Client: The target is a TfoX N-terminal domain-containing protein from Pseudomonadota.

Target sequence: MAFDEGLAERLRDEFRERHDIAEKRMFGGLAFMLHGHMCVGIVDDTLVVRVGAERYEEALRRAHARPMDFTGRPLTGFVMVAPPGFESDADLSRWVSRALRFNASLPPK

Starting nanobody: QLQLVESGGGLVQAGGSMRLSCAASRNIATHLMGWHRQAPGKQRELVAKILGDSTSYADSVKGRFTISRDNTKNTVYLQMNSLKVEDTAVYYCAALDFESSDQYWGQGTQVTVSS

Structure prediction before any mutation:
Amino acid sequence: MAFDEGLAERLRDEFRERHDIAEKRMFGGLAFMLHGHMCVGIVDDTLVVRVGAERYEEALRRAHARPMDFTGRPLTGFVMVAPPGFESDADLSRWVSRALRFNASLPPK
Amino acid sequence: QLQLVESGGGLVQAGGSMRLSCAASRNIATHLMGWHRQAPGKQRELVAKILGDSTSYADSVKGRFTISRDNTKNTVYLQMNSLKVEDTAVYYCAALDFESSDQYWGQGTQVTVSS
């Protein structure tokens, strides 16, 4: 109800070889945390991807990607991806890779 | 620290309407906001949520409840119409800060729907 369970399983599969991912249930969604930082998440059927400021504009040019825009004030570095944008496992993997790349630039918490 | 305070609950007859308010202690424009409820002996369930202009609702309340926000007052509302006895619960406001992944909860407001 709060988030697409199928997408959650697909993300678990993406992280199957990792031991440093923690799931954090949020009201209305699910977050996959890496070293204390949000990496990717799910709200309803939408993928939330933290790509960071450096690669933000490139990520927004991808099909089905949009800003996390709250009343005209986007949260820079966060991209929302509609289901067609991660329909294939290859597309999902590419989004996950963008998030992992950004997370690698952050000091662990 | 974000504080959330619910108000507007009380007793209402079945078929009636009620509006709940959730006042936030600071700006919530970039938060996922939601309403949950917990009936006696039941698990807490998400009722409605709002992220930007996007809203979604539990099936049990679709068409009857409306979530909205007023960012100038840092307040989220739940308009509840066509109330049923089974809507009786404590209603909680919640906020999620995406950047920190921190969640905040209010203390709850009781809604009682009498037949």

Consultant: All structures and outcomes here are computed predictions, so experiments might show something different.

Client: The first candidate changes the binder's leucine 32 to isoleucine, glycine 34 to phenylalanine, alanine 95 to arginine and leucine 96 to methionine. Both leucines rest against target Phe27, which the others graze. Does this improve binding?

Consultant: No, predicted binding is far worse. No reliable pose emerges; the larger side chains may crowd Phe27.

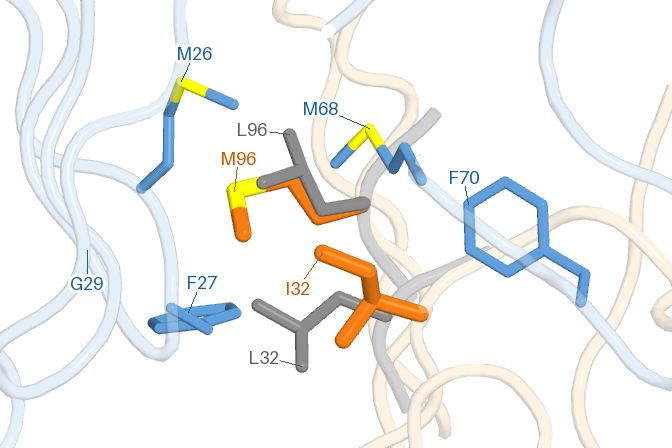
Leucine 96 to methionine and leucine 32 to isoleucine, old side chains gray and new orange, with target Met26, Phe27 and Phe70 in blue. Dashes in these pictures mark polar contacts in a single prediction; the text goes by what most predictions agree on, which may be fewer bonds.

Client: Binder Ser101 touches target Met33 and forms a backbone hydrogen bond to Lys24. Is binding lost with serine 101 to phenylalanine, glycine 34 to isoleucine, alanine 95 to glycine and leucine 96 to lysine?

Consultant: Yes, modelled binding declines sharply, leaving the placement uncertain. Burying lysine's charge beside target Phe27 could be costly.

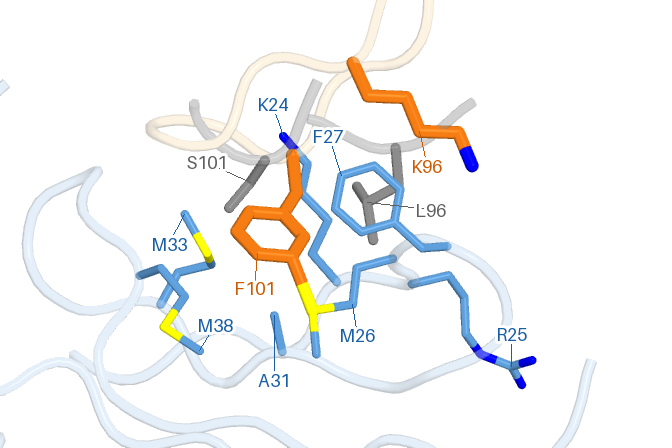
Serine 101 to phenylalanine and leucine 96 to lysine, with target Lys24, Phe27 and Met33.

Client: In CDR3, Ala95 grazes target Phe27 and Glu99 contacts target Phe78. With alanine 95 to methionine and glutamate 99 to arginine, is the binder less sticky?

Consultant: No, it's predicted to be about equally sticky, so the start remains our reference, the best design so far. Arg99 also reaches target Leu75, but lost contacts with target Phe70 may offset that.

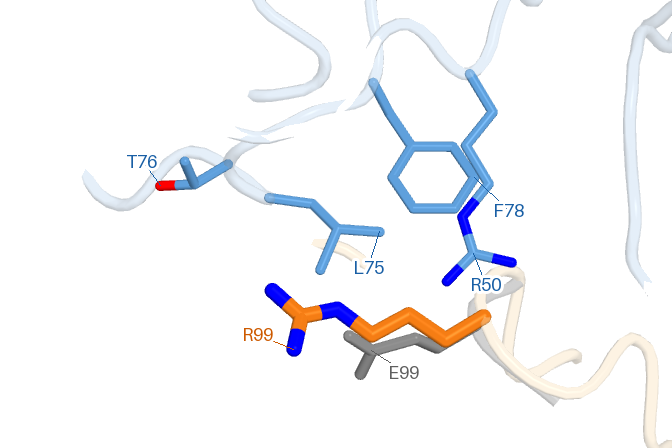
Glutamate 99 to arginine, with target Leu75 and Phe78.

Client: Leu51 in CDR2 lies against target Phe70. Do leucine 51 to tyrosine and glycine 34 to methionine improve binding?

Consultant: No, they make computed binding much worse, with no dependable pose. Both add bulk where the target's rings may leave little room.

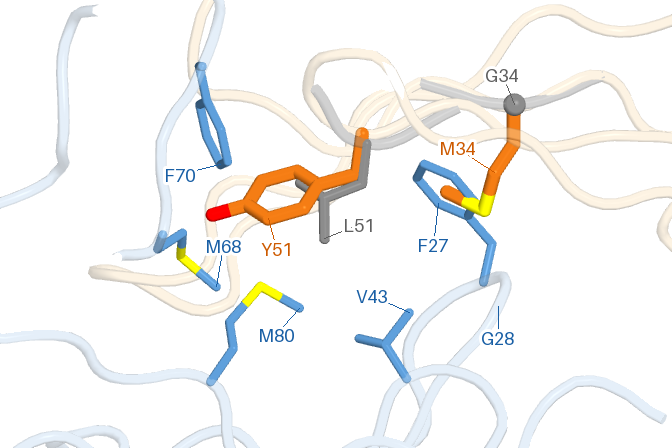
Leucine 51 to tyrosine and glycine 34 to methionine, overlaid on the reference pose with target Phe27 and Phe70.

Client: Binder Lys49 forms a salt bridge with target Asp44, Gly52 skims target Phe70, and Phe98 presses against that ring. Is binding lost with leucine 32 to phenylalanine, lysine 49 to histidine, glycine 52 to phenylalanine and phenylalanine 98 to tyrosine?

Consultant: Yes, predicted binding falls steeply. Without a trustworthy structure, crowding and a lost salt bridge are only plausible causes.

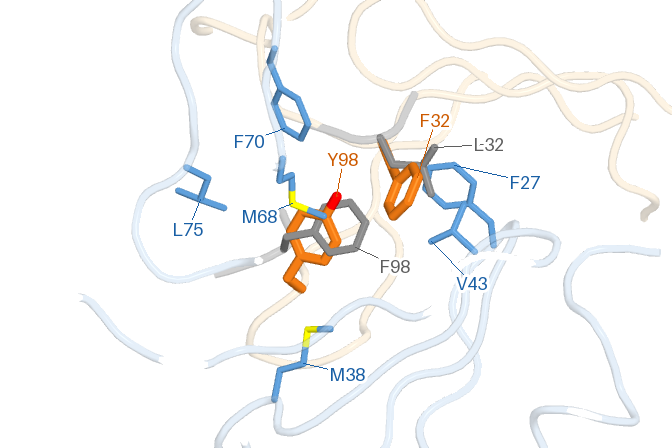
Phenylalanine 98 to tyrosine and leucine 32 to phenylalanine, overlaid on the reference pose with target Phe27, Met68 and Phe70.

Client: The binder's Met33 and Ser56 lightly brush target Phe27 and Asp44, respectively. Do methionine 33 to valine and serine 56 to asparagine make it less sticky?

Consultant: No, expected stickiness is about equal, and the reference stays. Asn56 settles against Asp44 while binder Leu51 leaves target Phe70, perhaps an even trade.

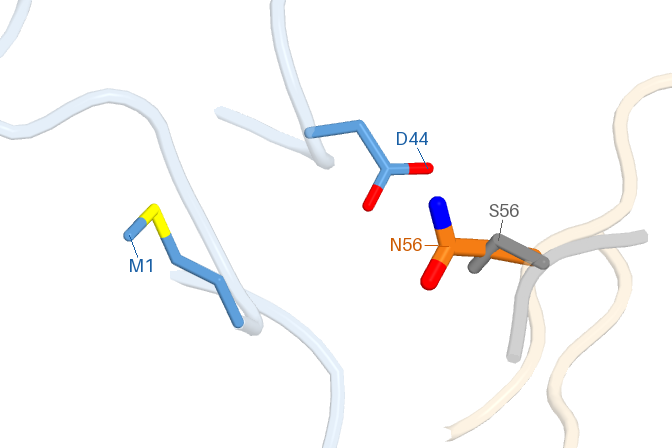
Serine 56 to asparagine, with target Met1 and Asp44.

Client: Back around target Phe27 and Lys24, do leucine 32 to lysine, glycine 34 to asparagine, leucine 96 to threonine and serine 101 to glycine improve binding?

Consultant: No, modelled binding is far weaker, with no settled pose. Polar replacements probably make a poor pocket for Phe27's oily ring.

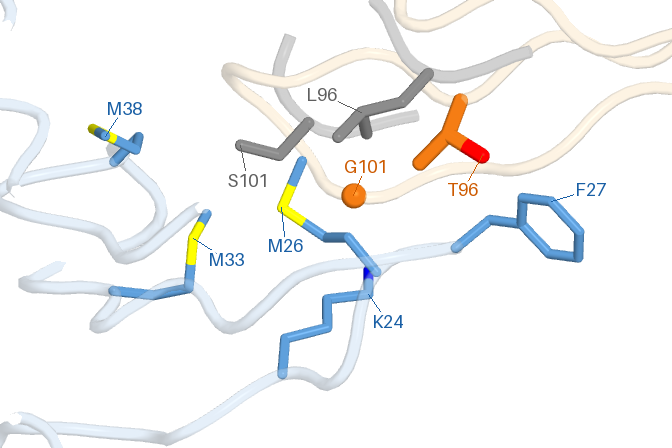
Serine 101 to glycine and leucine 96 to threonine, with target Lys24, Met26 and Phe27.

Client: Binder Gln103 touches target Met26 and hydrogen-bonds to Phe27's backbone, while binder Ser54 has no steady partner. Is binding lost with serine 54 to arginine, phenylalanine 98 to methionine, glutamate 99 to arginine and glutamine 103 to phenylalanine?

Consultant: No, the prediction is a gain, and this candidate becomes the reference. Met98 meets target Met68, Leu75 and Phe78; Phe103 meets target Lys24 and Phe27; and Arg99 makes a backbone hydrogen bond to target Arg50. Together these may outweigh Lys49's lost salt bridge and Arg54's closeness to the target's likewise positive Arg66.

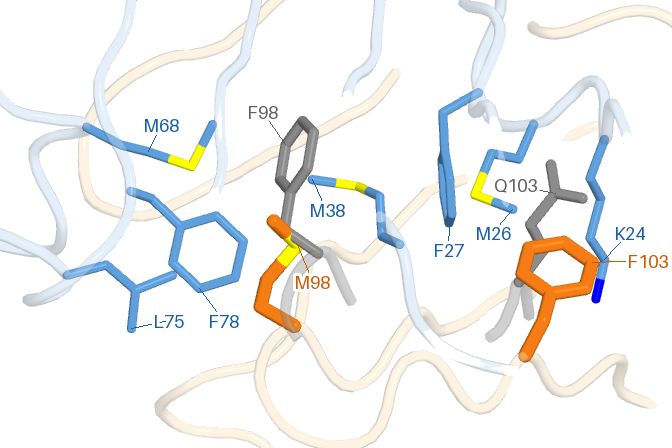
Phenylalanine 98 to methionine and glutamine 103 to phenylalanine, with target Lys24, Phe27, Met68 and Phe78.

Client: Binder Leu32, Leu96 and Phe103 now flank target Phe27, and Ser100 has a backbone hydrogen bond to target Lys109. With leucine 32 to threonine, leucine 96 to tyrosine, serine 100 to asparagine and phenylalanine 103 to tyrosine, is it less sticky?

Consultant: Yes, it's predicted to be less sticky. The contacts change little and don't explain the decline.

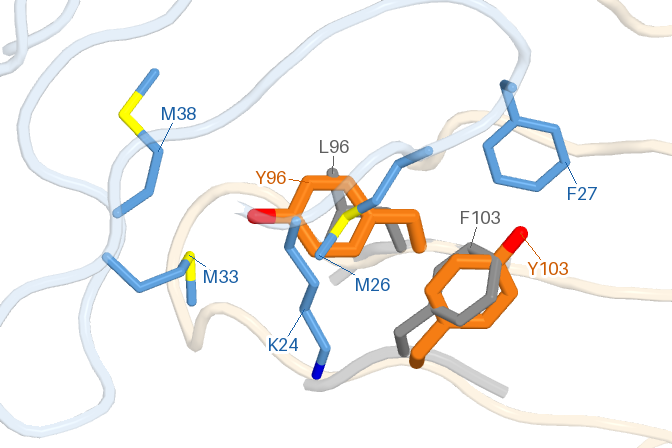
Leucine 96 to tyrosine and phenylalanine 103 to tyrosine, with target Met26 and Phe27.

Client: Binder Asp53 just reaches target Asp69 and Thr71. Do aspartate 53 to arginine, leucine 96 to isoleucine and arginine 99 to tryptophan improve binding?

Consultant: No, computed binding is much worse and the pose unclear. Isoleucine branches nearer the backbone than leucine, which might spoil the fit against target Phe27.

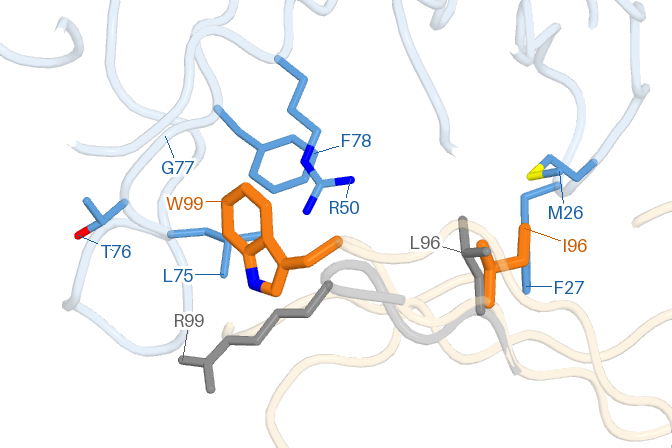
Arginine 99 to tryptophan and leucine 96 to isoleucine, overlaid on the reference pose with target Phe27, Arg50 and Leu75.

Client: Binder Met98 sits among target Met68, Leu75 and Phe78, while CDR2's Gly52 and Asp53 skim target Thr71. Is binding lost with glycine 52 to alanine, aspartate 53 to tyrosine and methionine 98 to histidine?

Consultant: Yes, predicted binding drops heavily, with no convincing placement. Histidine may be too polar for that hydrophobic patch.

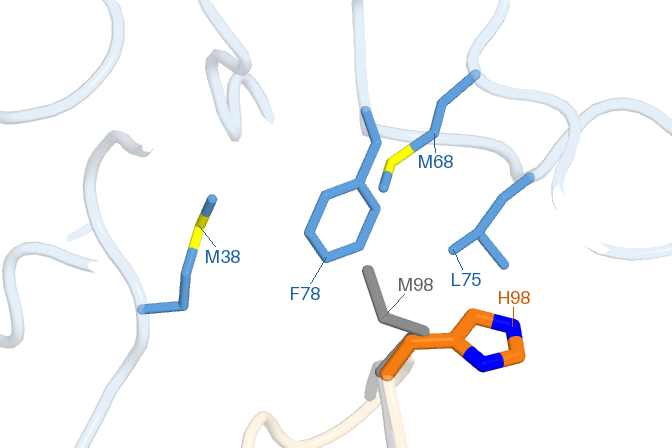
Methionine 98 to histidine, with target Met68, Leu75 and Phe78.

Client: With methionine 98 to phenylalanine in that same patch, and methionine 33 to threonine at the edge of target Phe27, does the binder become less sticky?

Consultant: No, it's predicted to become much stickier, making this the reference. Phe98 keeps the patch and adds target Met38 and Phe70, while Thr33 still only grazes Phe27. Binder His36 gains a hydrogen bond to Phe27's backbone, and Ser101 one to target Arg50. The ring may fill the patch better, though either replacement could be responsible.

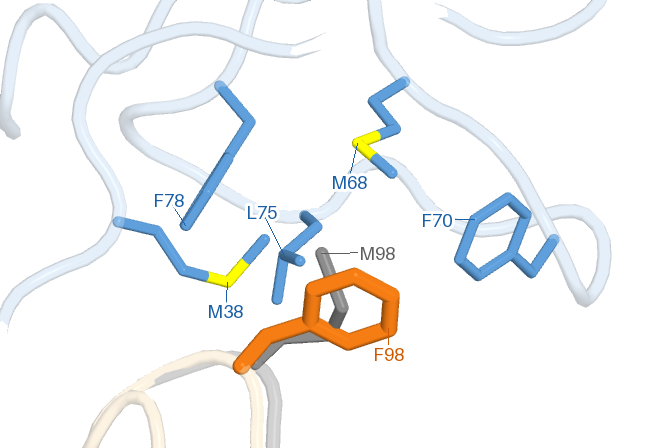
Methionine 98 to phenylalanine, with target Met38, Met68, Phe70, Leu75 and Phe78.

Client: Binder Ser101 also bonds to target Met38's backbone, Asp102 pairs with target Lys109, and Leu51 contacts target Phe70 and Thr71. Do leucine 51 to tyrosine, phenylalanine 98 to tryptophan, serine 101 to arginine and aspartate 102 to isoleucine improve binding?

Consultant: No, modelled binding is far worse, with no reliable arrangement. The replacements remove the salt bridge's acid and probably overfill the site.

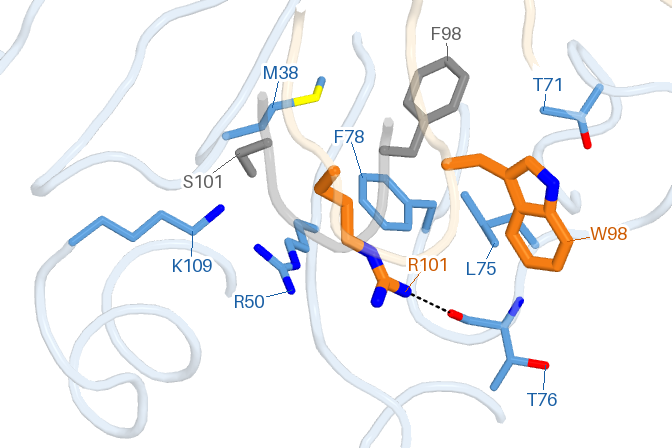
Serine 101 to arginine and phenylalanine 98 to tryptophan, with target Met38, Arg50 and Phe78.

Client: Binder Phe103 now nestles among target Lys24, Met26, Met33 and Met38; binder Tyr57 has no regular contact. Is binding lost with glycine 34 to methionine, tyrosine 57 to valine, phenylalanine 98 to leucine and phenylalanine 103 to tryptophan?

Consultant: Yes, expected binding declines greatly, and the pose is unresolved. Position 34 may lack room for a side chain, although it never changes alone.

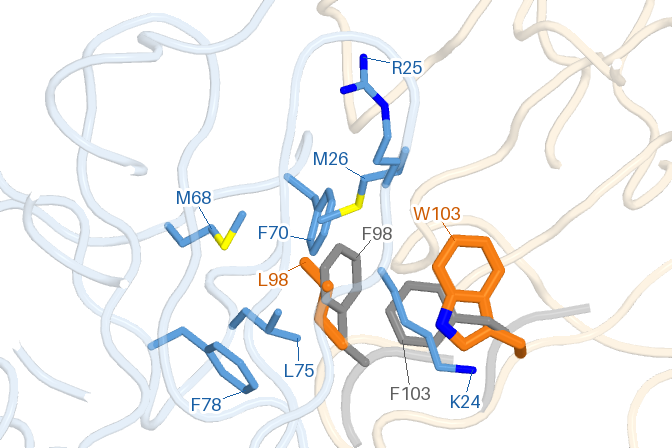
Phenylalanine 98 to leucine and phenylalanine 103 to tryptophan, with target Lys24, Met26 and Phe70.

Client: Unlike Phe103, binder Thr30, His31 and Asp53 currently lack steady partners. With threonine 30 to glycine, histidine 31 to methionine, aspartate 53 to arginine and phenylalanine 103 to glutamate, is it less sticky?

Consultant: Yes, far less sticky in the prediction. Glu103 retains only target Met26, and binder His36 loses its hydrogen bond. The other replacements hardly reach the target, suggesting that a charge poorly replaces the ring among those methionines.

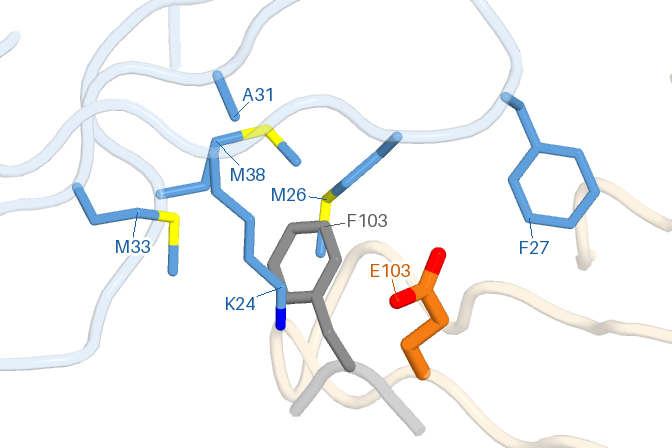
Phenylalanine 103 to glutamate, with target Lys24, Met26, Met33 and Met38.

Client: Binder Phe98 and Ser101 both touch target Met38, and Gly34 still borders target Phe27. Do glycine 34 to valine, phenylalanine 98 to tyrosine and serine 101 to glycine improve binding?

Consultant: No, computed binding is much poorer, with no clear pose. Crowding, a buried tyrosine hydroxyl or losing serine's hydrogen bonds could each contribute.

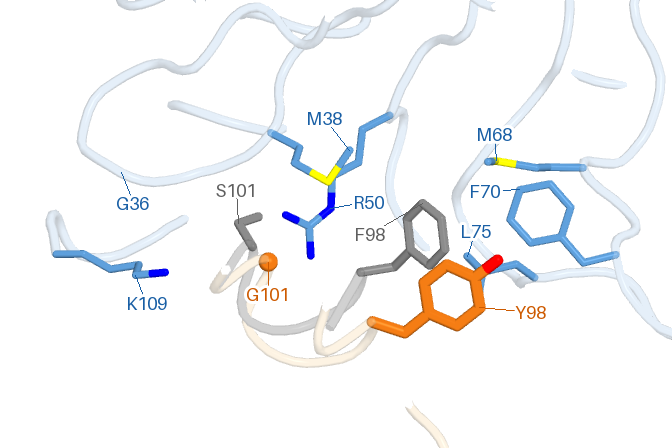
Phenylalanine 98 to tyrosine and serine 101 to glycine, overlaid on the reference pose with target Met38, Arg50 and Phe70.

Client: Binder His31 remains unpartnered, Ala95 brushes target Met26 and Phe27, and Phe98 occupies the hydrophobic patch. Is binding lost with histidine 31 to methionine, alanine 95 to methionine and phenylalanine 98 to methionine?

Consultant: No, predicted binding improves, giving a new reference. Met98 keeps the ring's partners, Met31 and Met95 add no contacts, and binder Arg54 gains a salt bridge to target Asp69. That bridge may help, and flexible methionine apparently covers the patch in this setting.

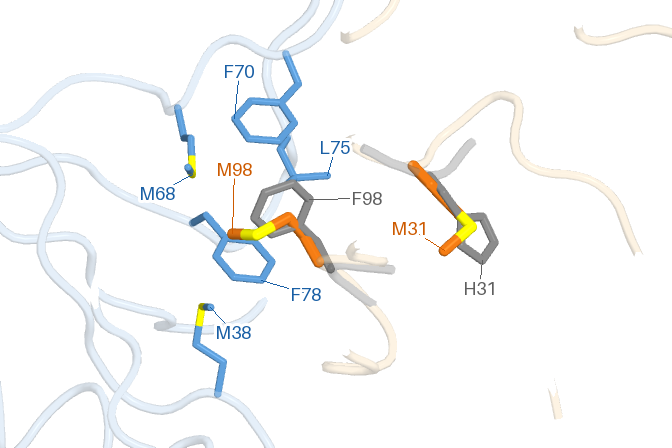
Phenylalanine 98 to methionine and histidine 31 to methionine, with target Met38, Met68 and Phe70.

Client: Which candidate is best overall?

Consultant: That one, predicted to bind far better than the start. It carries Met31, Thr33, Arg54, Met95, Met98, Arg99 and Phe103.

Final sequence: QLQLVESGGGLVQAGGSMRLSCAASRNIATMLTGWHRQAPGKQRELVAKILGDRTSYADSVKGRFTISRDNTKNTVYLQMNSLKVEDTAVYYCAMLDMRSSDFYWGQGTQVTVSS

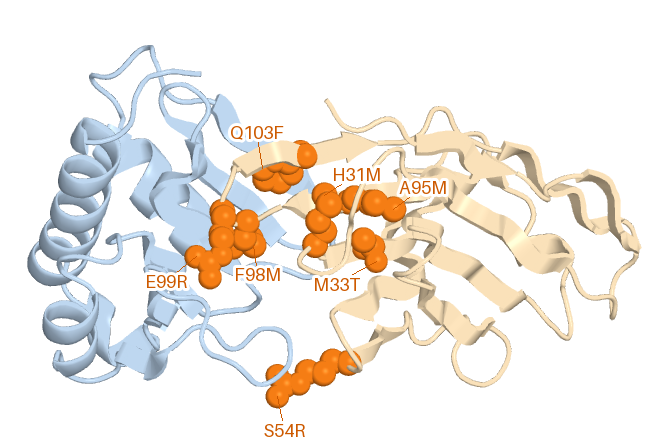
The final complex, target pale blue and binder pale orange, with side chains that differ from the start as orange spheres.

Client: What does this target want from a binder?

Consultant: The predictions favor enclosing target Phe27 with binder Leu32, His36, Leu46, Lys49, Ala94 and Leu96. They favor methionine or phenylalanine at 98, depending on the accompanying residues, against target Met38, Met68, Phe70, Leu75 and Phe78, and phenylalanine at 103 against target Met26, Met33 and Met38.

Around this hydrophobic core, they favor a small hydrogen-bonding serine at 101 and complementary charges: binder Arg54 facing target Asp69, and Asp102 facing target Lys109. They disfavor candidates that enlarge Gly34 or Gly52, replace the leucines at 32, 51 or 96, or put polar groups at 98 or 103, though these cautions all come from replacements made in combination.